Target: cytochrome c from Nitrospinota.

Target sequence: MSMYRMSGMIFFVALMWMSPAFADHEPEKSQCPQKRQTSKAPDEFLNLVSPLAVSKKRIEKGRLLYQTQATPLQCRHCHGKKGSGVGHMGLEANPPARNFTCSEIMRTISDGQMFFAIKKGIRGTTMPAYSDLVDWKIWVLIQYIRSLESRDL

Starting binder: QPSLSTVRAQVSMIRQLLRDAGDDPAKGRRSLERLAEHIQDDNAGVRRYIQAILDDPNGLREGANIDPDDPDLLRRLAQ

Structure prediction before any mutation:
Amino acid sequence: MSMYRMSGMIFFVALMWMSPAFADHEPEKSQCPQKRQTSKAPDEFLNLVSPLAVSKKRIEKGRLLYQTQATPLQCRHCHGKKGSGVGHMGLEANPPARNFTCSEIMRTISDGQMFFAIKKGIRGTTMPAYSDLVDWKIWVLIQYIRSLESRDL
Amino acid sequence: QPSLSTVRAQVSMIRQLLRDAGDDPAKGRRSLERLAEHIQDDNAGVRRYIQAILDDPNGLREGANIDPDDPDLLRRLAQ
Repeated sequence: MSMYRMSGMIFFVALMWMSPAFADHEPEKSQCPQKRQTSKAPDEFLNLVSPLAVSKKRIEKGRLLYQTQATPLQCRHCHGKKGSGVGHMGLEANPPARNFTCSEIMRTISDGQMFFAIKKGIRGTTMPAYSDLVDWKIWVLIQYIRSLESRDL
Repeated sequence: QPSLSTVRAQVSMIRQLLRDAGDDPAKGRRSLERLAEHIQDDNAGVRRYIQAILDDPNGLREGANIDPDDPDLLRRLAQ
């Protein structure tokens, strides 16, 4: 019965199709809003406001820190080049890296909370402390991060 | 010559990546390999430490329990 020999070839194709369920395909962008909790910063940090007016030059300095200069690790490796929360390091983190493009969540996070998270890290997560960044660098980094939020245009 | 605070932060990331991997050793290995790729130019000591973890049959389990505040470890890795 020659019809049964052709059926064997179809089984191989079907098995390859089932493999996509195990490919660990990550979305191009993290969810907005993300389901996560962030420990509240101490009140002395929550009330901090930047001493620096927003400017294109400061945003550009923040971009350079984010993409190339920050230590211990450039921000883009976890948060993505565009702040999507889907950098290649962020794919393995739990909780995943914050999606900075999600204005719904970013509006609920004060600049002081962000300053604390960058300066001190977030205990129990892969977000490290950037203790060697002087304060003005953290503030211009925050200006750049705020520029990544989705716009209501 | 990386600062001790930079090395401490990198050791803290190693431990947390291995804790996040839990019982999935393939995830732990991928996470450490990606970290080593992105720090190798700045921190040869930390990169070598990651490789030692990856080469040791018990490295992933023991690495999930390292102390990122151990001053002797941090000084050795900063060299």

All structures and binding outcomes here are computed predictions, not measurements.

## Design 1

If the starting binder acquires D to Q at position 20, which way does binding move?

Result: Upward, by prediction. Both residues hydrogen-bond to the backbone of target N94, and Q20 also rests against that residue. Closer fit or loss of negative charge may help. This becomes the working design.

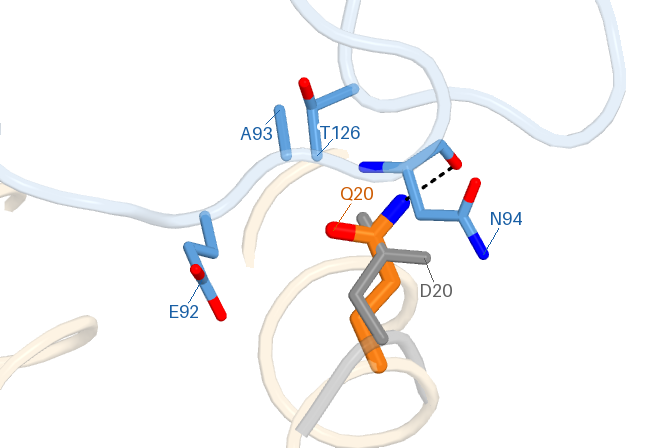
D to Q at position 20, with the old side chain gray, the new one orange, and target E92, A93, N94 and T126 blue. Each close-up shows one of several predicted models, with close polar atoms joined by dashes; a bond that most other predictions lack is treated as absent in the text.

## Design 2

Does S to A at position 5 sacrifice binding strength?

Result: No, predicted strength is preserved. The hydrogen bond to target D132 disappears, so it seems dispensable. The working design keeps S5.

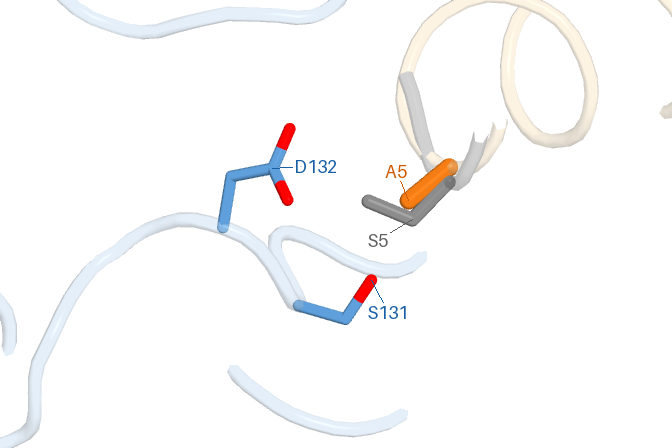
S to A at position 5, with target S131 and D132.

## Design 3

Rank Q to L at position 20 against the working design: which binds more strongly?

Result: The working design is predicted to be stronger. Leucine loses the backbone hydrogen bond to target N94 and only grazes N94 and T126, apparently offering little in exchange.

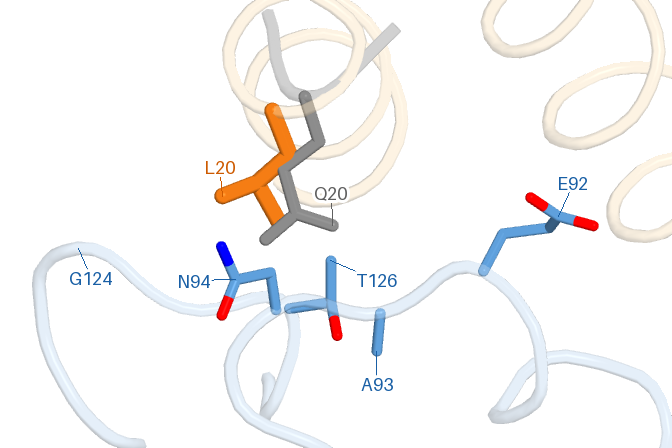
Q to L at position 20, with target N94 and T126.

## Design 4

Suppose the working design acquires T to D at position 6: where does binding go?

Result: Downward, as modelled. Binder T6 hydrogen-bonds to target D132. Aspartate still touches target P72 and gains a hydrogen bond to T71, but puts negative charge beside D132, and that repulsion probably dominates.

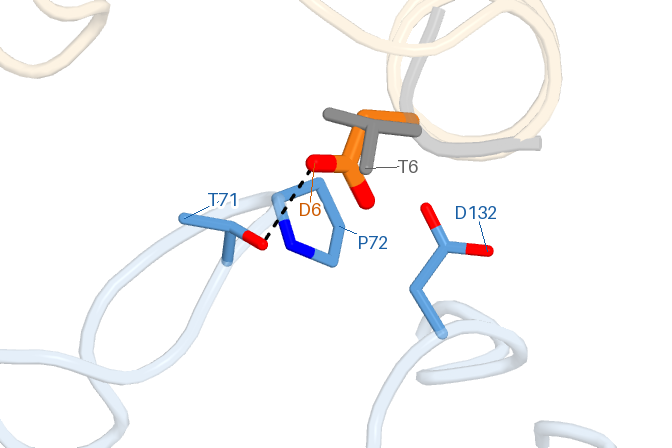
T to D at position 6, with target T71, P72 and D132.

## Design 5

Does Q to V at position 20 cost binding strength?

Result: No, computed strength holds. Valine gives up the hydrogen bond but nestles against target A93 and N94, while binder R34 gains contact with target H88. This packing may compensate where leucine's could not. Q20 stays.

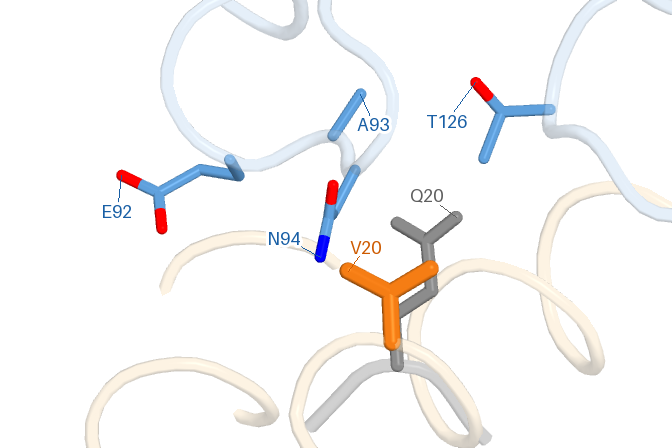
Q to V at position 20, with target A93 and N94.

## Design 6

Which binds more strongly, the working design or its variant with L to M at position 35?

Result: The working design, by prediction. Binder L35 lies against target L73 and M89, whereas methionine reaches only M89. Branched leucine may fit this hydrophobic patch better than a flexible chain.

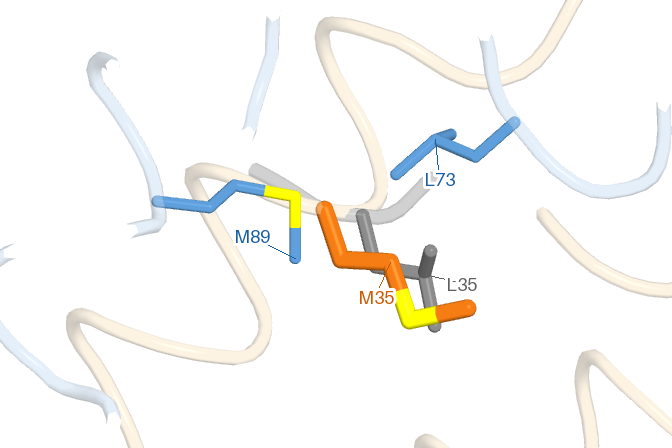
L to M at position 35, with target L73 and M89.

## Design 7

If the working design takes L to K at position 17, which way does binding move?

Result: Sharply downward, in the prediction. Binder L17, on the first helix, sits against target T126. The variant cannot be placed reliably, so its contacts are unknown, but burying a charge is a plausible cause.

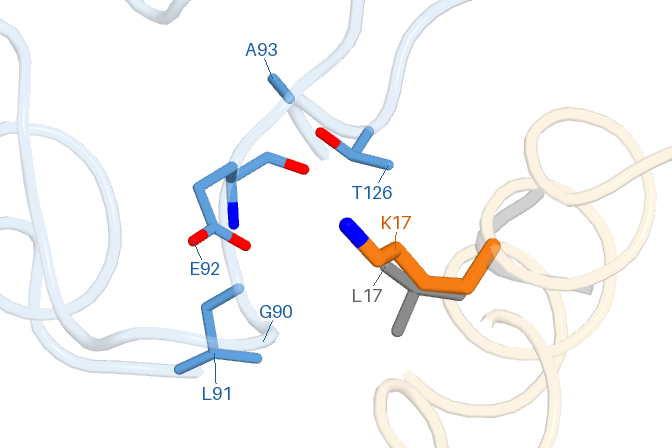
L to K at position 17, with target L91 and T126.

## Design 8

Does R to H at position 8 sacrifice binding strength?

Result: No, strength is expected to hold. Neither side chain makes lasting contact with the target, which likely explains the tolerance. The working design keeps R8.

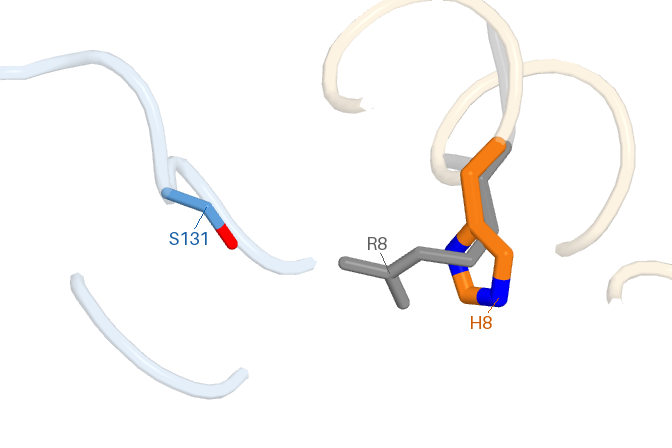
R to H at position 8, with target S131.

## Design 9

Rank Q to L at position 16 against the working design: which is stronger?

Result: The working design has the stronger predicted binding. Both residues lie along target G124, T125 and T126, but only glutamine's amide can hydrogen-bond to the G124 backbone. That bond appears to matter.

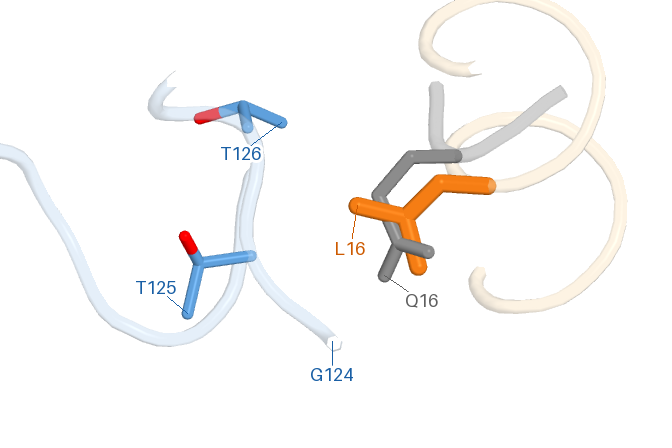
Q to L at position 16, with target G124, T125 and T126.

## Design 10

Suppose the working design acquires S to N at position 31: where does binding go?

Result: Upward, as computed. Binder S31, on the second helix, only brushes target M89. The longer asparagine meets target L91 and E92 and hydrogen-bonds to the E92 backbone, while binder R34 gains contact with target G90. The extra reach probably secures this loop. N31 joins Q20 in the working design.

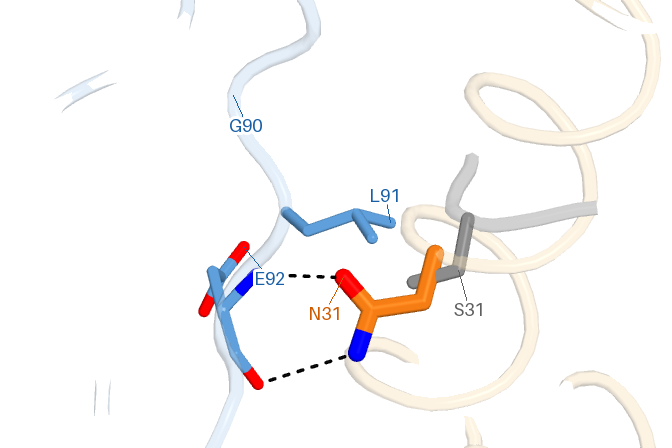
S to N at position 31, with target G90, L91 and E92.

## Design 11

Does M to Q at position 13 give up binding strength?

Result: Yes, predicted strength falls. The replacement trades nonpolar contact with target P128 for a hydrogen bond to the T126 backbone. Binder A9 also loses its packing against target P72, and binder Q10 its bond to that backbone, suggesting that methionine helps seat the first helix.

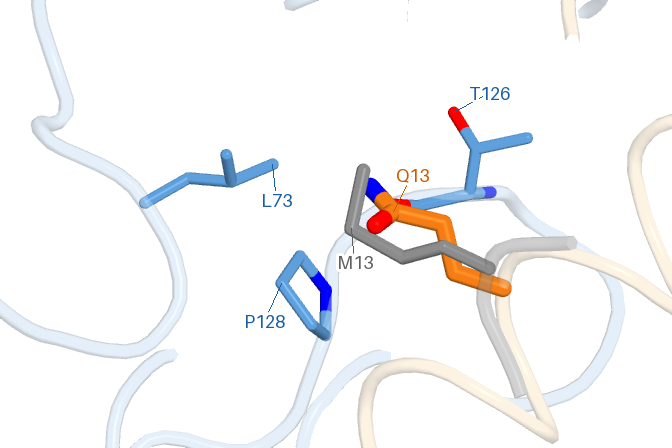
M to Q at position 13, with target T126 and P128.

## Design 12

Which binds more strongly, the working design or its variant with R to K at position 30?

Result: The working design, as modelled. Either residue forms a salt bridge with target E92, but with lysine, binder N31 no longer packs against E92. Arginine's broader charged group may hold the glutamate in a better position.

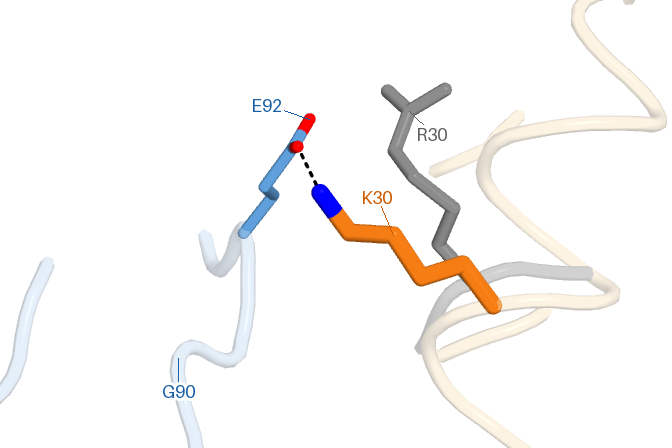
R to K at position 30, with target G90 and E92.

## Design 13

If the working design acquires K to R at position 27, which way does binding move?

Result: Probably nowhere; the prediction stays flat. Both positive side chains touch target E92, and arginine's added hydrogen bond to its backbone brings no evident benefit. Binder K27 stays.

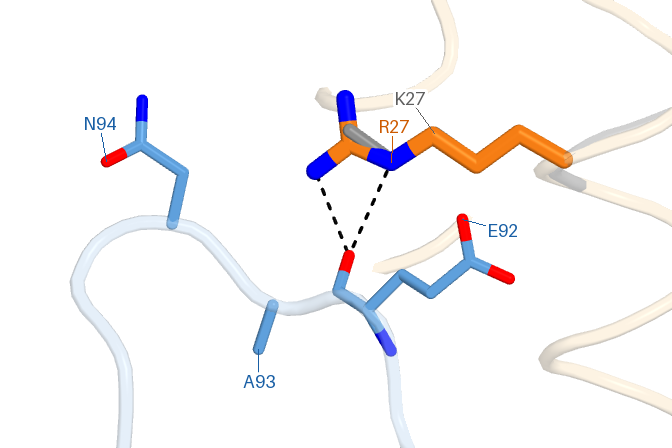
K to R at position 27, with target E92, A93 and N94.

## Design 14

Does L to F at position 35 sacrifice binding strength?

Result: Yes, the predicted loss is large. In the current working design, L35 contacts target M89; phenylalanine contacts target L73 instead. That swap hardly explains so large a drop, though the rigid ring may be too bulky.

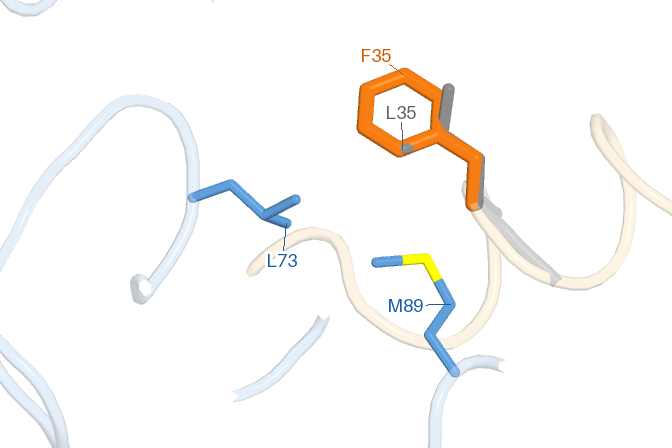
L to F at position 35, with target L73 and M89.

## Design 15

Rank Q to D at position 20 against the working design: which is stronger?

Result: The working design is expected to bind more strongly. The restored aspartate keeps both the packing and the backbone hydrogen bond with target N94, so contacts do not explain the difference. Its negative charge near target E92 may be unfavorable.

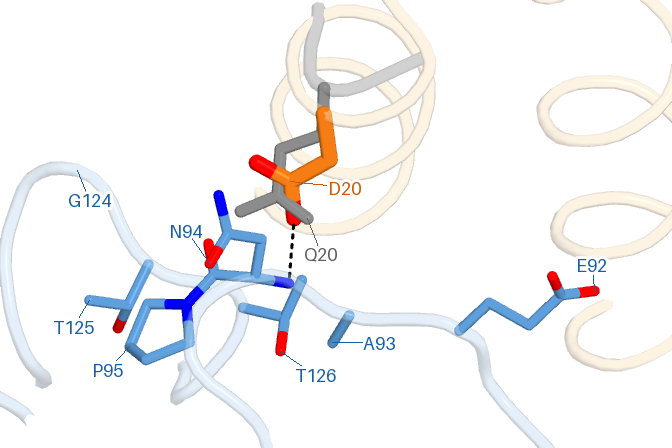
Q to D at position 20, with target E92, A93 and N94.

## Design 16

Suppose the working design takes R to L at position 34: where does binding go?

Result: Downward, by prediction. Binder R34 stretches along target M89, G90 and L91, while leucine touches only M89. It is probably too short to cover the loop.

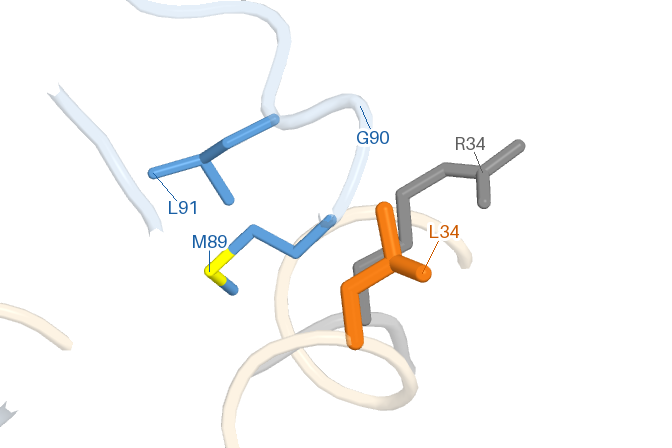
R to L at position 34, with target M89, G90 and L91.

## Design 17

Does H to V at position 38 cost binding strength?

Result: No, modelled strength is preserved. Valine keeps contact with target H77 and exchanges M89 for L73. Binder L17 shifts from target L91 to M89, and binder R34 and E37 engage target H88. Binder N31, however, loses its contact with target L91 and its bond to the E92 backbone. Gains and losses seem to cancel, and the working design keeps H38.

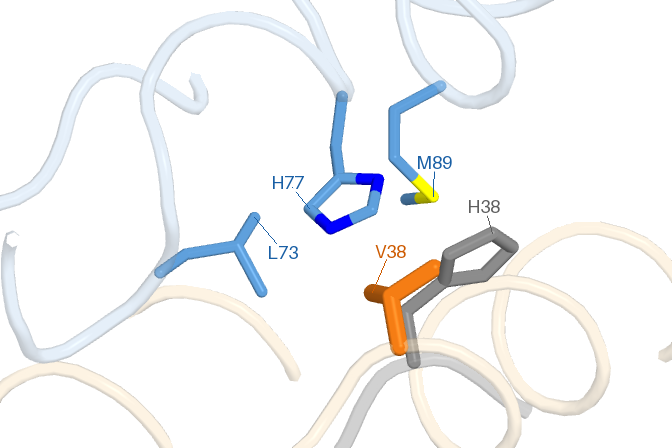
H to V at position 38, with target L73, H77 and M89.

## What the target wants

The best binder is design 10, which carries D to Q at position 20 and S to N at position 31. It is predicted to bind far better than the start.

Final sequence: QPSLSTVRAQVSMIRQLLRQAGDDPAKGRRNLERLAEHIQDDNAGVRRYIQAILDDPNGLREGANIDPDDPDLLRRLAQ

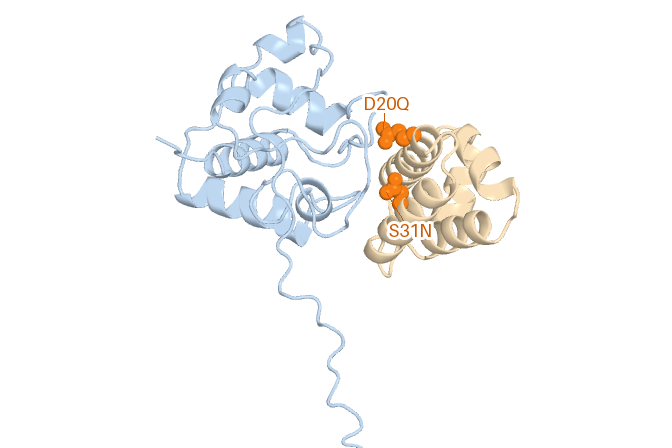
The final complex, with the target pale blue, the binder pale orange, and the replaced side chains Q20 and N31 as orange spheres.

The predictions favor two helices that meet the target's loops with both nonpolar packing and hydrogen bonds to backbone. Amides suit binder positions 16, 20 and 31, bonding to target G124, N94 and E92 respectively. Position 20 seems to need an uncharged residue that fits closely, since valine serves about as well as glutamine while leucine and aspartate do not.

For packing, they favor binder M13 against target P128, binder L17 against target L91 and T126, and binder L35 against target M89. Arginine is preferred at position 30, pairing with target E92, and at position 34, spanning target M89 to L91. Neutral binder T6 suits the site beside target D132. Positions 5, 8, 27 and 38 tolerate the replacements tried.

The predictions argue against negative charge at binder positions 6 and 20, glutamine at 13, leucine at 16 or 34, lysine at 30 and methionine at 35, and most strongly against lysine at 17 and phenylalanine at 35.